The target is an HPt domain-containing protein from Zhouia.

Target sequence: MKYQLDKLNELAAGDQEFIETIVAAFLEEVPGDLNSLKEAIAQEDFDAIYQYAHKLKPNLDLLGMEYAKNSILTIEKEAKGDQNIELIKSLIPDAVVYVDETILELKKDFQL

Starting nanobody, numbered sequentially along the chain: EVQLVESGGGLVQAGGSLRLSCVASGILDSDHLHAWYRQPPGNERDWVATIFREFKSYADSVKGRFTVSRDNAKNTLYLQMNSLEPEDTATYYCWDYKRDIWGQGTLVTVSS

Backbone model:
Amino acid sequence: MKYQLDKLNELAAGDQEFIETIVAAFLEEVPGDLNSLKEAIAQEDFDAIYQYAHKLKPNLDLLGMEYAKNSILTIEKEAKGDQNIELIKSLIPDAVVYVDETILELKKDFQL
Amino acid sequence: EVQLVESGGGLVQAGGSLRLSCVASGILDSDHLHAWYRQPPGNERDWVATIFREFKSYADSVKGRFTVSRDNAKNTLYLQMNSLEPEDTATYYCWDYKRDIWGQGTLVTVSS
């Protein structure tokens, strides 16, 4: 299972409709943000890389997507720091696969 | 950059009420999850309440006594605290989950 609801359950106090609304917002927002991050990396636009990595980070954290979160944290740090584009490019393919597979799991599990 | 500033804390007798405010220096988007946390003296931050769109959730210890709300026109979050108890003594922080930013806190002291 590529996601966990532990943190979301805490913040929503177990309210299922609340949880489902947040999952729906994730599914609406994250694919576009991920595509924008990929485009920013291809253009080596470090300000945009930072912005989209920063925007993705809380969504990945909320759903316990630790592998993708850790990759995005490193990408965010590099974009604002040393700007190691080779490291950024090395991390993004597997993070994208993880997020895309998680989106499919969420759609199935929440029938969205 | 968006900043959050809490206010409204102070000294109050047990059984009293306070309303805390959290003013954002930028747009306070209802599609962002916002929360109140509190840190009692010498302890860790504890979750108090969450607001996301029309959904609100509360920690068991404050349910029925505290109400979270948002005024989008004023870019302000509120925490209405009624029937205050000495155990409510803490520094209260507001949090914007999507931006991962916190205010500096406002101290609430409840005397017996």

All structures and binding outcomes here are predicted from models of the complex, not measured.

The first mutant combines T50F in CDR2 with Y97M in CDR3. T50 hydrogen-bonds to the backbone of target L11 and touches F18, while Y97 lies against target P58 and L62 and bonds to the P58 backbone. Computed binding falls sharply, with no reliable pose. Both hydroxyls are gone, but either mutation could be responsible. The starting design remains the template for further changes.

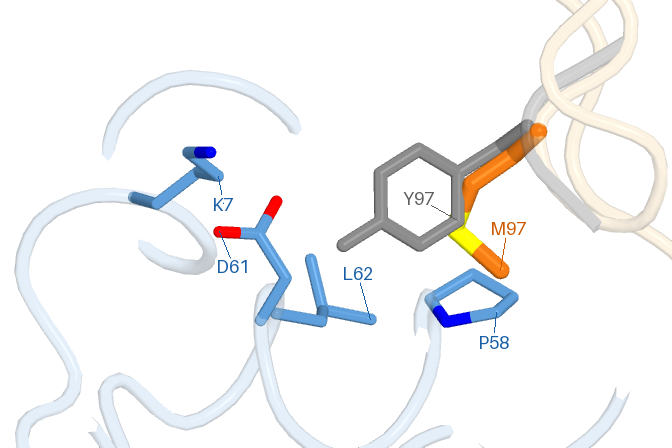
Y97M (old side chain gray, new orange) is overlaid beside target K7, P58, D61 and L62 (blue). Throughout, dashed lines are the polar contacts of just the one model drawn; the text counts only contacts that most of the models share.

F55R and S57A alter CDR2, where F55 rests on target E17, F18 and T21, and S57 touches target A12 and F18 and bonds to the L11 backbone. Computed binding goes up, and this mutant becomes the template. R55 keeps the packing while adding a salt bridge to E17 and a hydrogen bond to T21. A57 gives up the backbone bond but still touches A12 and F18. Arginine's long stem and charged tip plausibly suit this partly acidic surface, though the two effects cannot be separated.

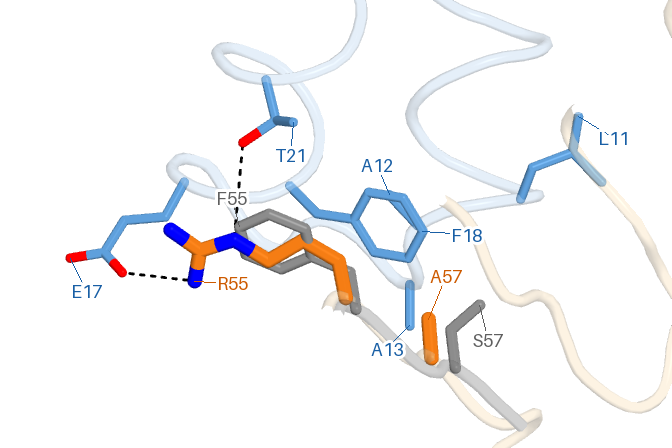
F55R and S57A appear with target L11, A12, E17, F18 and T21.

Next come F52V and Y97I. F52 spans target F18, T21, I22 and A25, and Y97 now bonds to target D61 and the backbones of P58 and L62. Computed binding drops steeply, and no convincing complex forms. Valine may be too short to cover the hydrophobic patch, although isoleucine could also contribute.

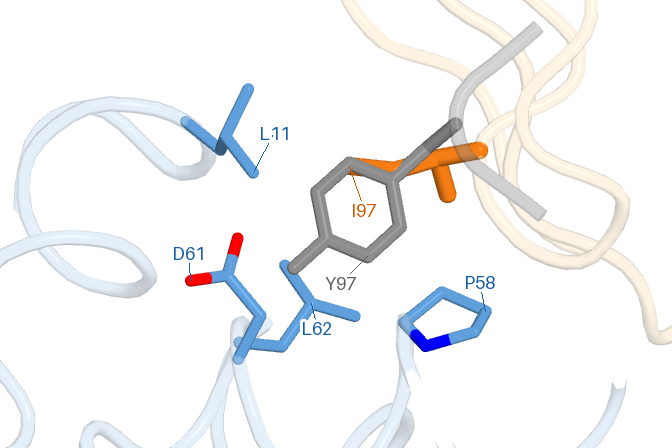
Y97I is shown with target L11, P58, D61 and L62.

L33A shortens a CDR1 leucine that touches target L11, and Y58H replaces a tyrosine that only grazes target A13. The pair sends computed binding far down and leaves the pose uncertain. Lost hydrophobic contact at 33 is one possible cause, but Y58 may matter to the nanobody's own structure.

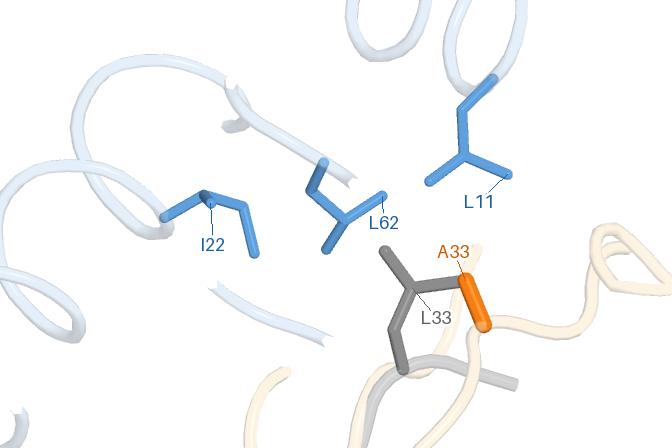
L33A is shown with target L11, I22 and L62.

K98I replaces a CDR3 lysine that forms a salt bridge with target E29 and leans on P58. Computed binding goes down. Isoleucine keeps the P58 contact but cannot pair with E29, and binder T50 loses its bond to the target L11 backbone. The positive charge probably helps anchor this loop.

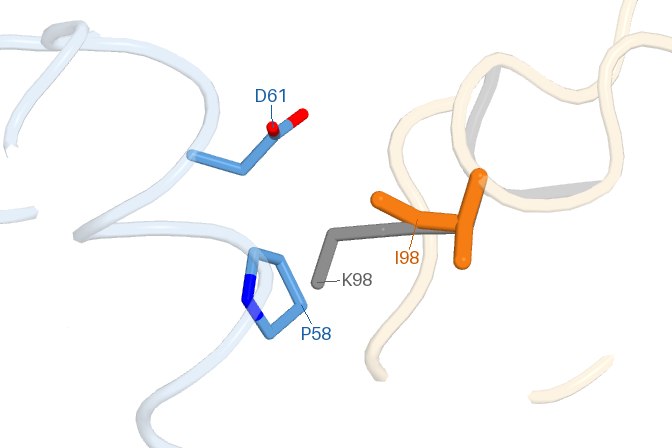
K98I is overlaid near target P58 and D61.

Another mutant joins L33F, R55N and Y97M, changing the binder's contacts with target L11, with E17, F18 and T21, and with P58, D61 and L62, respectively. A large fall in computed binding follows, with no dependable pose. Crowding at 33 or the lost charge at 55 might contribute, as might the methionine.

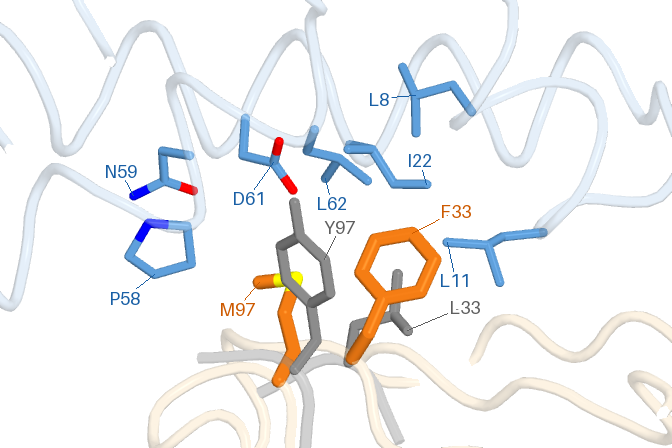
Y97M and L33F appear with target L11, I22, P58, D61 and L62.

L33P changes only the leucine that touches target L11. Computed binding plunges, and the model finds no settled placement. Proline shortens the hydrophobic reach and constrains the backbone, so it may distort CDR1 as well as remove a contact.

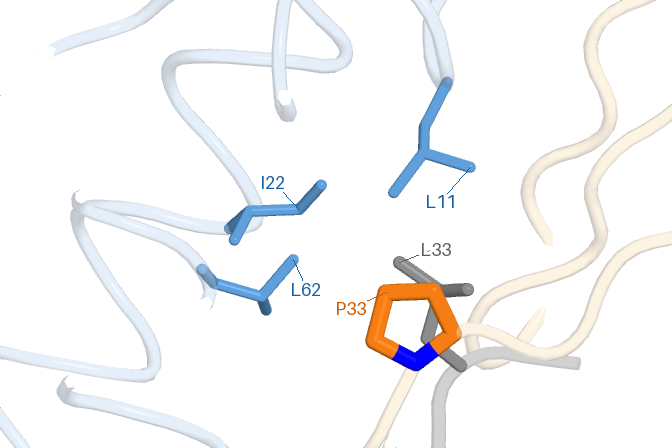
L33P is shown with target L11, I22 and L62.

A57F puts a ring where alanine sits against target A12 and F18. Computed binding goes down by a wide margin. The nanobody adopts a different pose, with F57 on target T21, suggesting that the original site has no room for a large side chain.

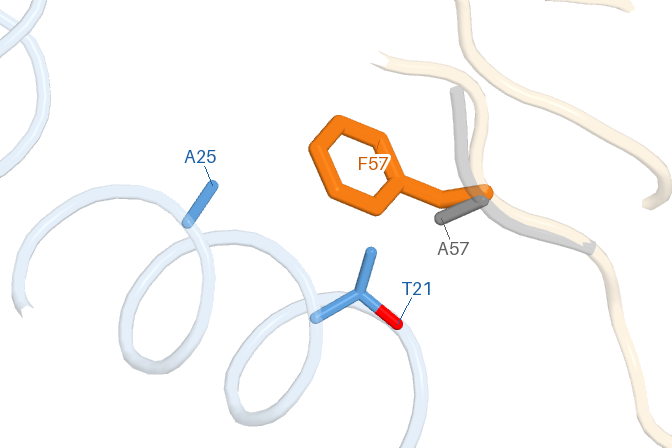
A57F is overlaid near target T21 and A25.

T50E comes together with Y58A. T50 packs against target L11 and F18 and bonds to the L11 backbone, while Y58 brushes target A13. Computed binding is much lower, and the pose is unresolved. Burying a carboxylate by a leucine and a phenylalanine would be costly, though the loss of Y58 may also count.

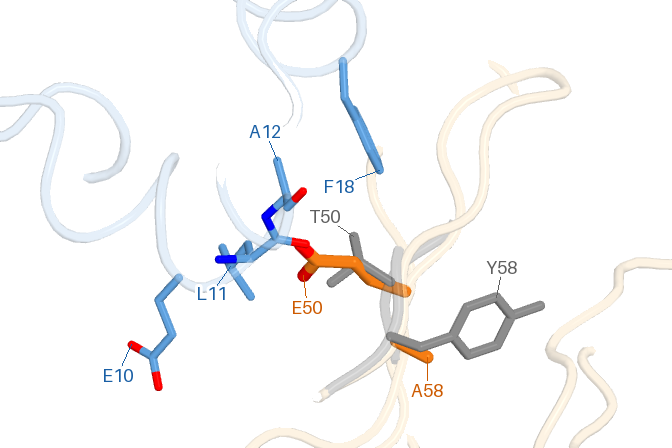
T50E and Y58A are overlaid beside target E10, L11, A12 and F18.

R55I, K56I and Y97H are then tried together. R55 engages target E17, F18 and T21, K56 skims target F18, and Y97 meets target P58, D61 and L62. Computed binding declines. I55 keeps its packing on F18 and T21 but loses the salt bridge and hydrogen bond, and I56 makes no lasting contact. H97 retains the packing and the D61 bond, without the backbone bonds. The missing E17 pairing is a plausible cause, but it is not isolated.

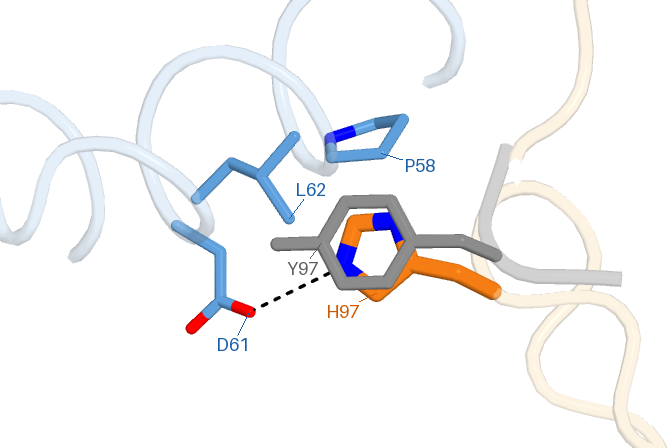
Y97H is shown with target P58, D61 and L62.

Y97F removes only the hydroxyl from the tyrosine that bonds to target D61 and the backbones of P58 and L62. Computed binding holds about level, and the template is retained. F97 lies against target P58, N59 and L62 without those hydrogen bonds, which therefore seem dispensable.

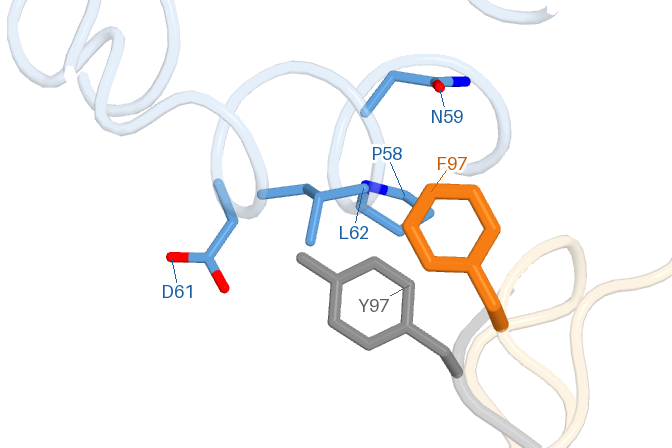
Y97F is shown with target P58, N59, D61 and L62.

L33Y and Y97L exchange residue types between the binder's contact with target L11 and its contact with P58, D61 and L62. Computed binding drops heavily, leaving no trustworthy pose. Tyrosine may be too bulky at 33, or leucine the wrong shape at 97.

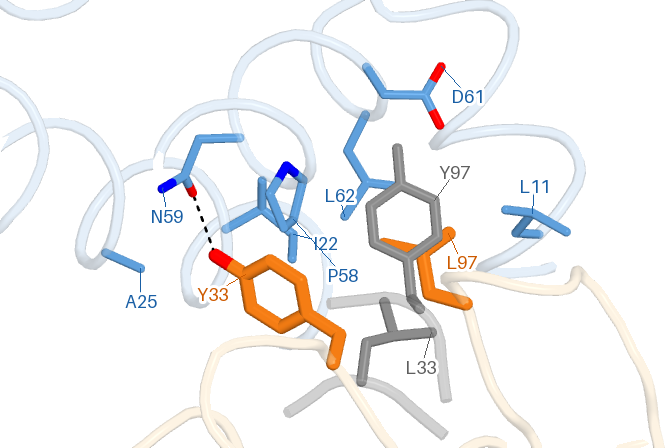
Y97L and L33Y appear with target L11, I22, P58, D61 and L62.

Y97F returns alongside K98L, altering the tyrosine by target P58, D61 and L62 and the lysine paired with target E29. Computed binding falls a long way, with no clear pose. Since Y97F alone changes little, suspicion rests on K98L or the combination, consistent with a role for charge at 98.

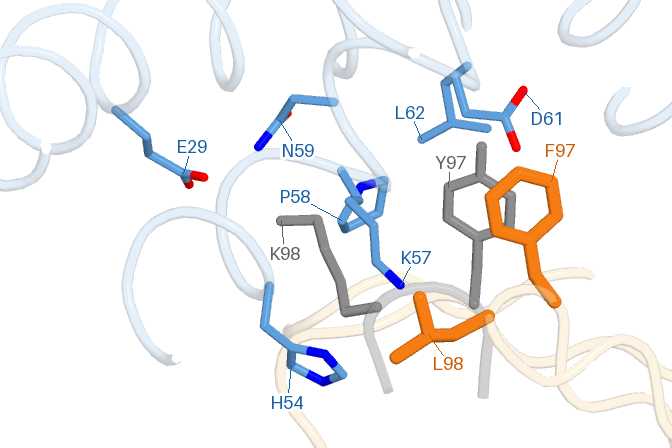
Y97F and K98L appear with target E29, P58, N59, D61 and L62.

Y97N puts a small amide in place of the ring that packs against target P58 and L62 and bonds to D61. Computed binding rises, giving a new template. N97 makes only glancing contact with P58 and L62, while binder L33 gains target I22. The contacts do not readily explain the gain, since Y97F also brings L33 to I22. A small polar residue may simply let CDR3 settle more comfortably.

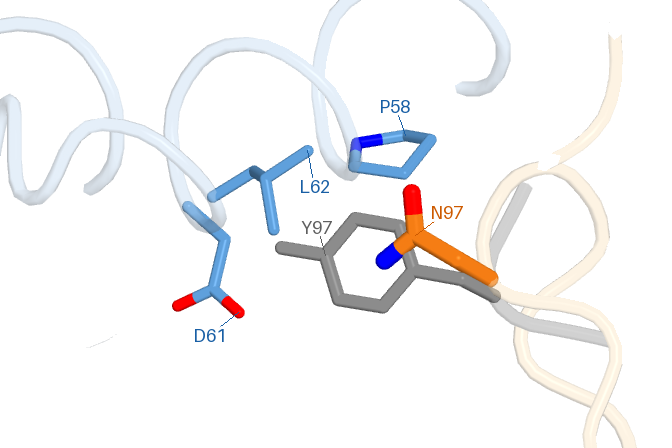
Y97N is shown with target P58, D61 and L62.

L33Q, T50S and F52D change three residues that together cover target L11, F18, T21, I22 and A25. Down goes computed binding, by a large amount and with no credible pose. Each mutation makes the binder more polar opposite a largely hydrophobic surface, which probably costs packing, though none can be singled out.

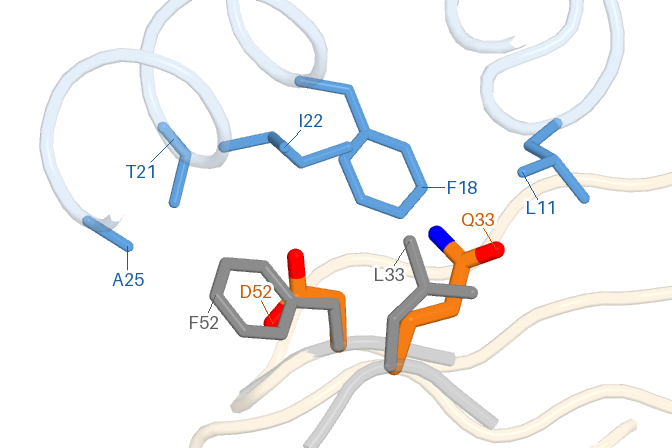
L33Q and F52D are overlaid beside target L11, F18, T21, I22 and A25.

L28I and H34M change CDR1 residues with no persistent target contact, and the accompanying K98R changes the partner of target E29. Computed binding goes up, and all three enter the template. R98 preserves the salt bridge despite lying near the like charge of target K55, and binder N97 now packs against target L62. I28 and M34 still make no steady contact. The gain could come from arginine's broader charged group or from indirect shaping of CDR1.

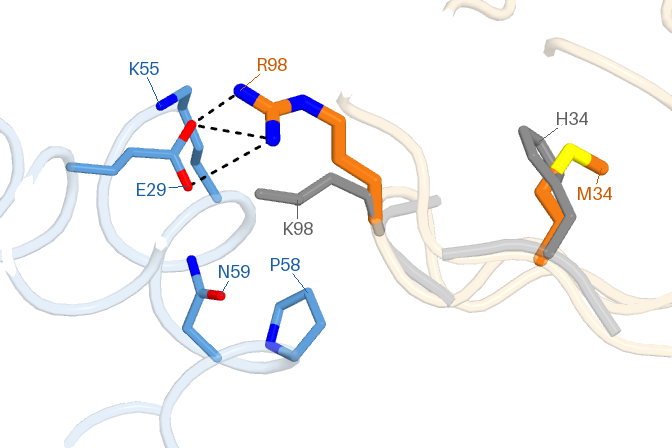
K98R and H34M appear with target E29, K55, P58 and N59.

A57P replaces the alanine against target A12 and F18 with proline. Computed binding goes sharply down. P57 keeps both contacts, but binder L33 leaves target I22, R55 loses its bond to target T21, and binder D31 comes near the like charge of target E29. Proline's backbone constraint probably shifts the fit.

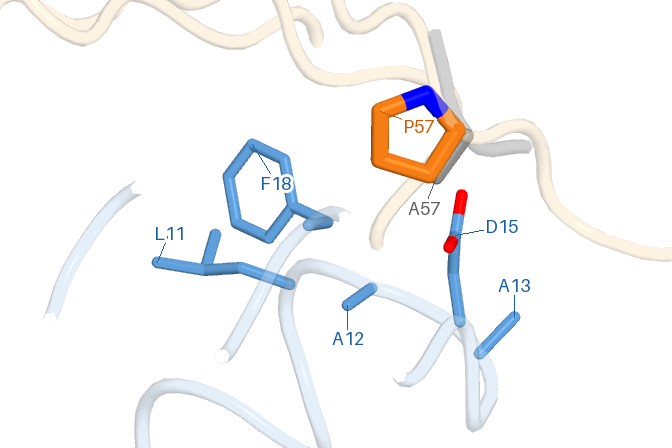
A57P is shown with target L11, A12, A13, D15 and F18.

The best design is thus the template carrying L28I, H34M, F55R, S57A, Y97N and K98R. Its computed binding is far above that of the start, and its interface is modeled with confidence.

Final sequence: EVQLVESGGGLVQAGGSLRLSCVASGIIDSDHLMAWYRQPPGNERDWVATIFRERKAYADSVKGRFTVSRDNAKNTLYLQMNSLEPEDTATYYCWDNRRDIWGQGTLVTVSS

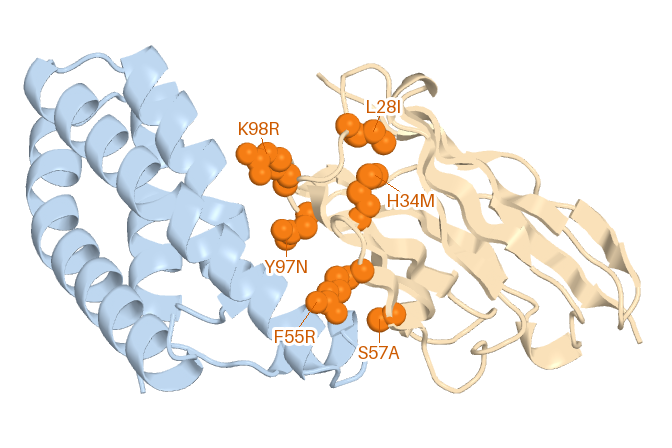
The final complex shows the target in pale blue, the binder in pale orange and the changed side chains as orange spheres.

The predictions favor hydrophobic cover for target L11, F18, I22 and A25, supplied by binder L33, W47, T50, F52 and W95. T50 also bonds to the target L11 backbone. Every mutant altering 33, 50 or 52 fares far worse, although only L33P is tested alone. Around this core, the models favor positive side chains facing the target's glutamates: R55 for E17 and R98 for E29, with the unchanged R53 pairing with E28.

Binder position 57 appears to need a small residue such as alanine, and position 97 does best with asparagine, its ring being unnecessary. The predictions argue against proline at 33 or 57, bulk at 57 and a hydrophobic replacement at 98. Less certainly, because the evidence comes from combined mutations, they discourage acidic residues in the core and methionine, leucine or isoleucine at 97.